# Designing a nanobody against an SCP domain-containing protein

The target is an SCP domain-containing protein from Sorangium cellulosum, possibly a single domain of it.

Target sequence: MGGASTGGEPAGGSSESAGTASGGASAGAGGANGGAGGASGGAGGASGGTGGGGACVKNLACKLDPPPSTGDLAQDCVDRINQFLTQCACLPALKRREDGEACANEMAKYDAEHNMAHAGIRAKICEPGGSQNSCPGYSSNKQVIGLCMQQMWDEGPPPTADCTGDCYEMYGHFINMTDDSVTQVACGFYTTSSGKVWAVQNFTR

Starting nanobody, numbered sequentially along the chain: QVQLQESGGGLVQAGGSLRLSCAASGSVSIGGKVTWYRQAPGKQREWVATMNPKGKTLYASSVEGRFTLSRDNAKNTVYLQMNSLKPEDTAVYYCNLRNGAGEYWGQGTQVTVSS

Every structure and effect described here is predicted, and none comes from measurement.

## The acidic residues and their neighbors

The first design, K56N+R98F, has greatly compromised predicted affinity. In the starting binder, CDR2 Lys56 forms a salt bridge with target Glu169, while CDR3 Arg98 forms one with target Asp154 and hydrogen-bonds to the backbone of target Leu60 and Gly156. The replacements remove both charges, and no reliable pose emerges. Either loss could be responsible.

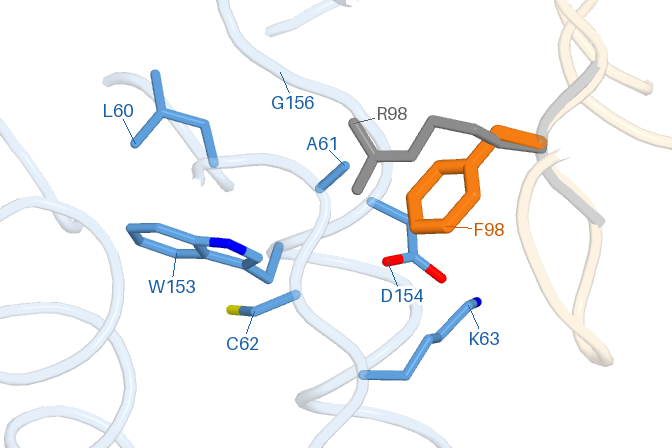
R98F, laid onto the earlier pose, near target Leu60, Asp154 and Gly156, with the old side chain gray, the new one orange and target residues blue. Each close-up shows one of several predicted models, with close polar atoms joined by dashes; the text goes by what most predictions agree on, which may be fewer bonds.

With K33M+R98S, the binder is predicted to bind far more tightly. CDR1 Lys33 hydrogen-bonds to the target backbone at Asp154, Glu155 and Gly156, whereas Met33 lies against target Glu155, Met170 and Tyr171 in a shifted pose. Ser98 trades arginine's network for a hydrogen bond to target Lys63. Methionine plausibly suits this partly nonpolar patch, though the two effects cannot be separated. This design becomes the parent sequence, on which further mutations are made.

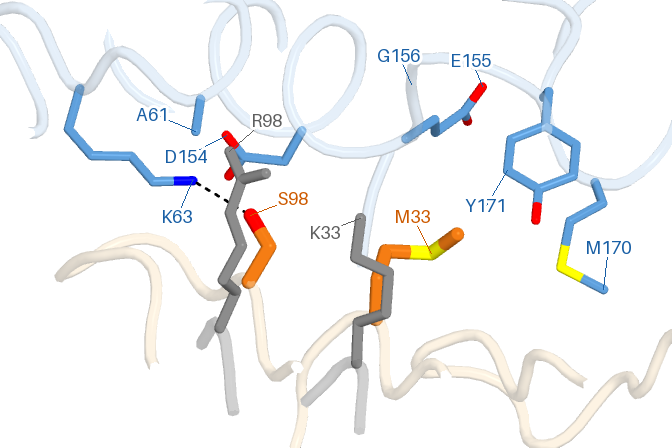
K33M+R98S with target Lys63, Glu155, Met170 and Tyr171.

## CDR2 and the Asp166 to Tyr171 stretch

The K56N variant is a much weaker predicted binder than the parent sequence. Binder Lys56 now bridges both Asp166 and Glu169 on a target helix and rests against Met170. Asparagine is shorter and neutral, and the model finds no convincing pose for it, suggesting that these salt bridges anchor CDR2.

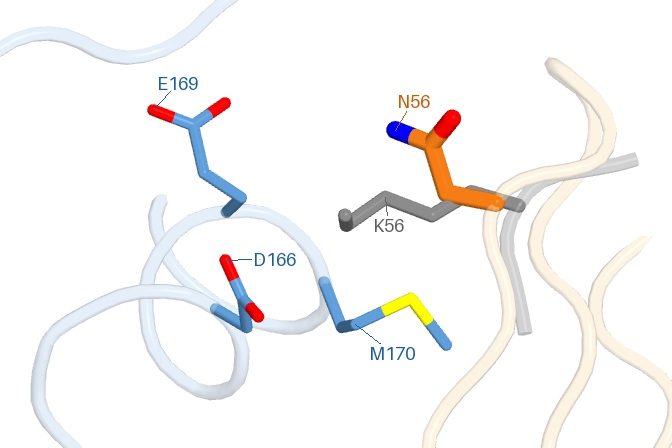
K56N with target Asp166, Glu169 and Met170.

As for K56R+L58S, predicted binding ends up far worse. Arginine keeps the charge but changes its shape, while serine removes the nonpolar side chain with which binder Leu58 covers target Asp166, Cys167 and Met170. The pose is uncertain, so we cannot tell which mutation does the damage.

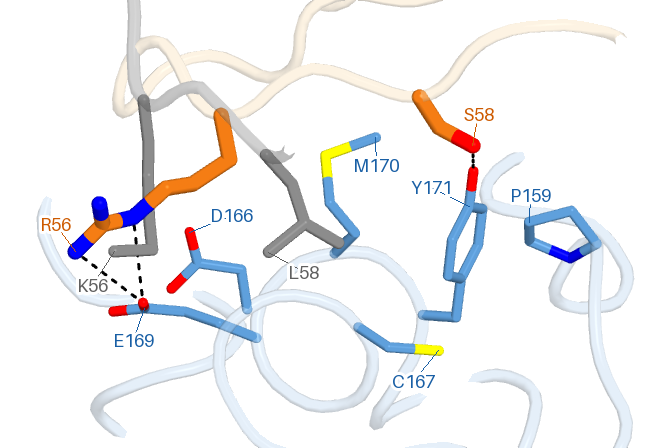
K56R+L58S with target Asp166, Cys167, Glu169 and Met170.

## The edges of the interface

Predicted affinity for E103W is severely compromised. CDR3 Glu103 sits against Ala61 in a target loop, and tryptophan keeps that contact as the pose shifts. Its bulk may be hard to accommodate, but the contacts do not explain the loss.

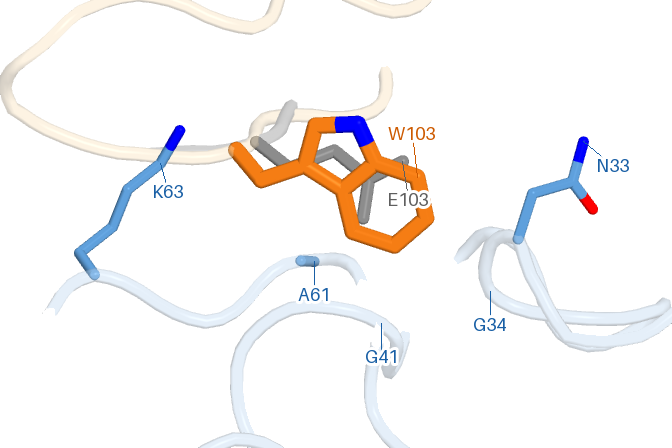
E103W with target Ala61 and Lys63.

P53G is expected to bind much more loosely. CDR2 Pro53 only grazes target Ala11, while glycine makes no lasting contact and the binder adopts a different pose. Proline restricts the backbone and glycine frees it, so the likelier cost is a less well-defined loop.

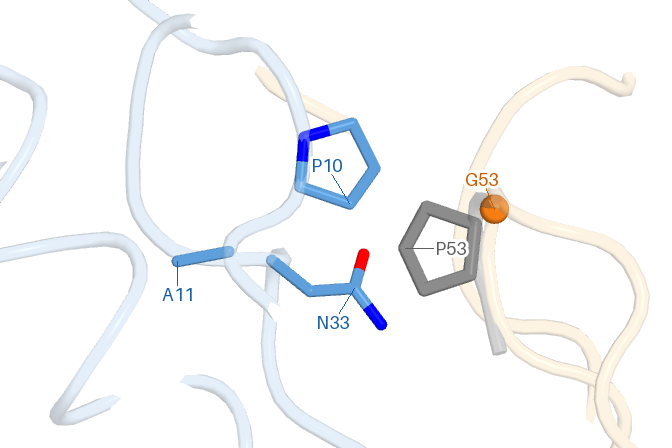
P53G with target Pro10, Ala11 and Asn33.

## The Met170 patch and the Leu60 to Lys63 loop

The M33R+E103A variant is modelled as by far the weaker binder. In a shifted pose, Arg33 still touches target Glu155 and hydrogen-bonds to the Met170 backbone, but loses methionine's packing against Met170 and Tyr171. Binder Ala103 merely brushes target Ala61 and Lys63. Placing a charge on the nonpolar patch is a plausible cause, although this design does not isolate it.

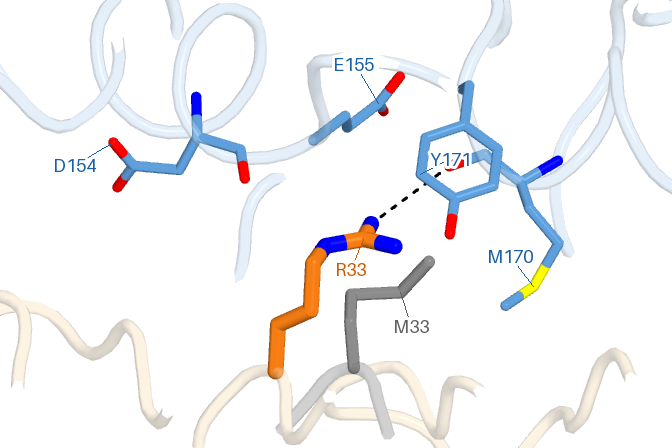
M33R with target Glu155, Met170 and Tyr171.

With N52P+N99S, the binder is predicted to end up far worse off. CDR2 Asn52 lies against target Met170, and the backbone of CDR3 Asn99 hydrogen-bonds to target Lys63. Serine could in principle keep a backbone bond, whereas proline might distort CDR2, but without a dependable pose this remains a guess.

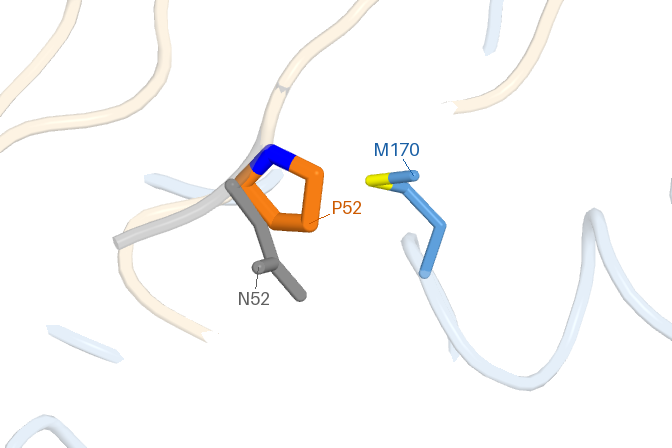
N52P, laid onto the earlier pose, with target Met170.

Predicted affinity for S98R+E103A is improved. Position 98 gives up its bond to target Lys63 and regains the Asp154 salt bridge and the hydrogen bonds to the Leu60 and Gly156 backbone. Ala103 hardly touches target Ala61. As the pose shifts, the backbone of binder Gly100 bonds to Asp154, and Asn99 lets go of Lys63. Removing a nearby negative charge may help arginine engage the target. This design is the new parent sequence, differing from the start by K33M+E103A.

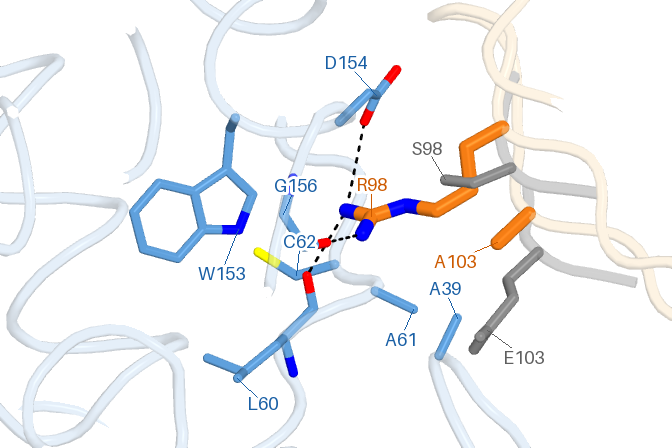
S98R+E103A with target Leu60, Ala61, Asp154 and Gly156.

## Around Asp154

V28I+R98S is predicted to bind more loosely than this parent sequence. Neither valine nor isoleucine at CDR1 position 28 holds a contact. Ser98 exchanges arginine's network for the bond to target Lys63, and in the shifted pose binder Asn99 bonds to Lys63 and Leu58 meets target Met170. These gains apparently fail to compensate. Serine's earlier success may therefore have owed much to its companion, Met33.

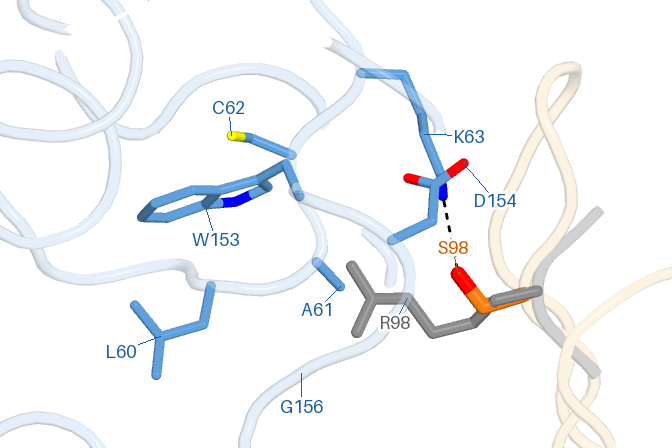
R98S with target Leu60, Lys63, Asp154 and Gly156.

The N99D variant is a far weaker binder in the prediction. Both asparagine and aspartate only skim target Asp154, and the pose shifts. The contacts reveal little, but repulsion between neighboring carboxylates is a reasonable inference.

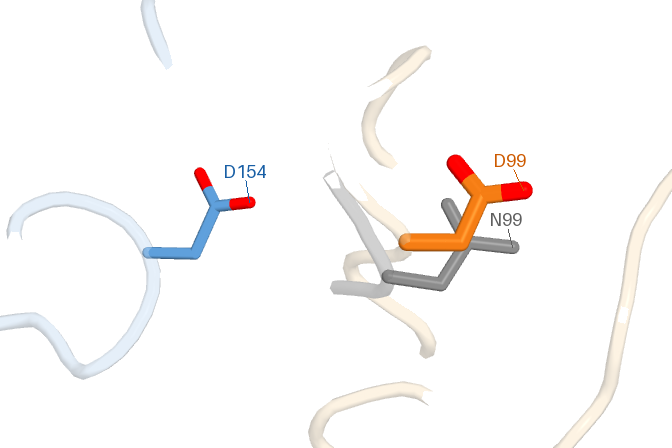
N99D with target Asp154.

As for N52I+G100D, computed binding is much worse, with no trustworthy pose. Isoleucine puts a branched side chain where binder Asn52 meets target Met170. Aspartate adds bulk and negative charge where the Gly100 backbone bonds to target Asp154. Repulsion may again contribute, but so may the change at position 52.

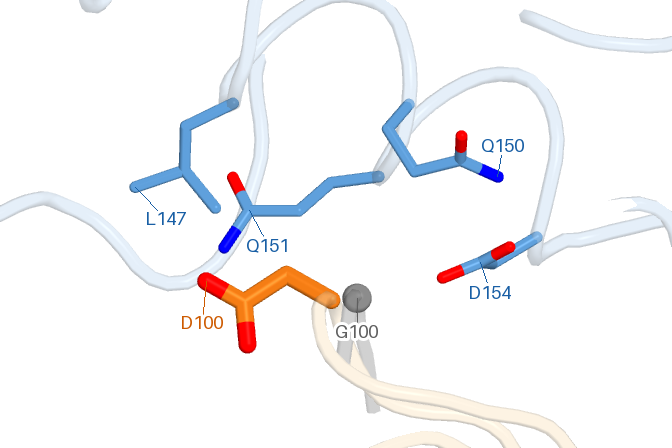
G100D, laid onto the earlier pose, with target Leu147, Gln150, Gln151 and Asp154.

## The CDR loops and the surrounding surface

Predicted affinity for A101Y is improved. CDR3 Ala101 scarcely reaches target Lys63, whereas tyrosine settles against Leu147 on a target helix as the pose shifts. The aromatic ring probably helps by covering nonpolar surface beyond alanine's reach. This design becomes the parent sequence.

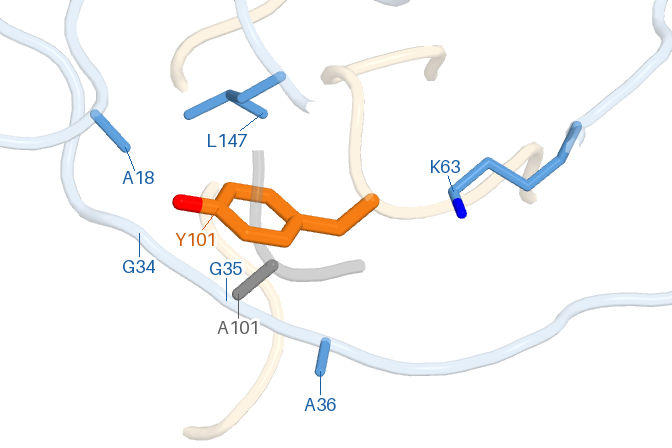
A101Y with target Lys63 and Leu147.

R98L is expected to bind far more loosely. Leucine keeps the contact with target Ala61 but cannot form arginine's salt bridge or side-chain hydrogen bonds. The pose shifts, and the binder loses Gly100's bond to Asp154, Tyr101's contact with Leu147 and Lys56's packing on Glu169. New contacts with target Lys63, Thr160 and Met170 do not offset this, suggesting that Arg98 helps position the wider interface.

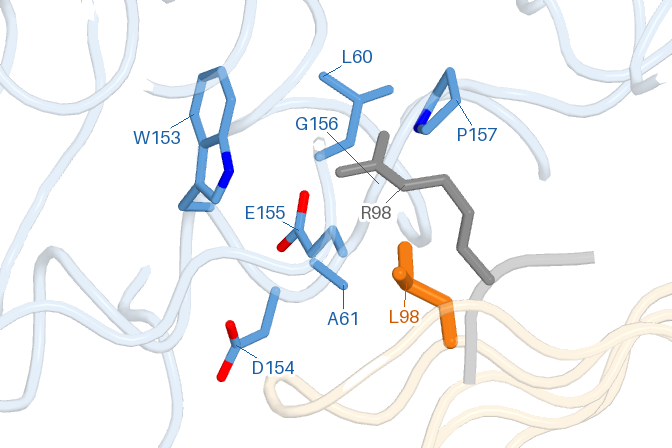
R98L with target Leu60, Ala61, Asp154 and Gly156.

The V28I+K54P variant is predicted to be neither clearly stronger nor weaker. Binder position 28 again makes no steady contact, and proline removes only the faint touch of CDR2 Lys54 on target Gly13 and Ser14. The pose shifts, but both positions seem peripheral, and the parent sequence is retained.

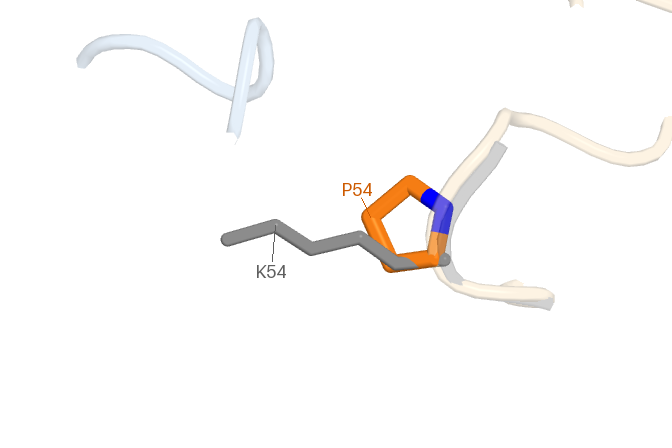
K54P, with the old binder laid onto the new pose and no target residue close enough to be drawn.

## What this target wants from a binder

The best design carries K33M+A101Y+E103A. It is predicted to bind far better than the start, with a confidently modelled interface.

Final sequence: QVQLQESGGGLVQAGGSLRLSCAASGSVSIGGMVTWYRQAPGKQREWVATMNPKGKTLYASSVEGRFTLSRDNAKNTVYLQMNSLKPEDTAVYYCNLRNGYGAYWGQGTQVTVSS

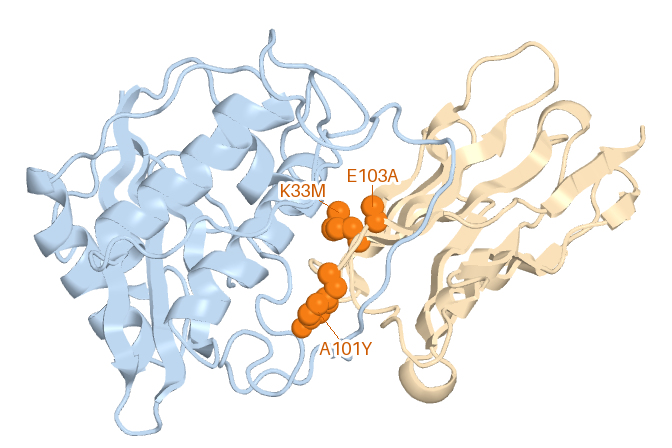
The final complex, with the target pale blue, the binder pale orange and side chains that differ from the start as orange spheres.

The predictions favor two positive anchors on the binder: Lys56 against target Asp166 and Glu169, and Arg98 against Asp154 and the nearby backbone. They also favor nonpolar packing, with Met33 on target Met170 and Tyr171 and the Tyr101 ring on Leu147. Binder Thr50, Asn52 and Leu58 complete the contact with the Asp166 to Tyr171 stretch, and Trp47 covers target Pro159. A small residue at 103 fits the best design, as does Gly100, whose backbone bonds to Asp154.

The predictions argue against neutralizing either anchor in this design, adding negative charge beside target Asp154, placing tryptophan at 103 or replacing Pro53 with glycine. Arginine at 33 and substitutions at 52 or 58 also warrant caution, though each appears only alongside another mutation.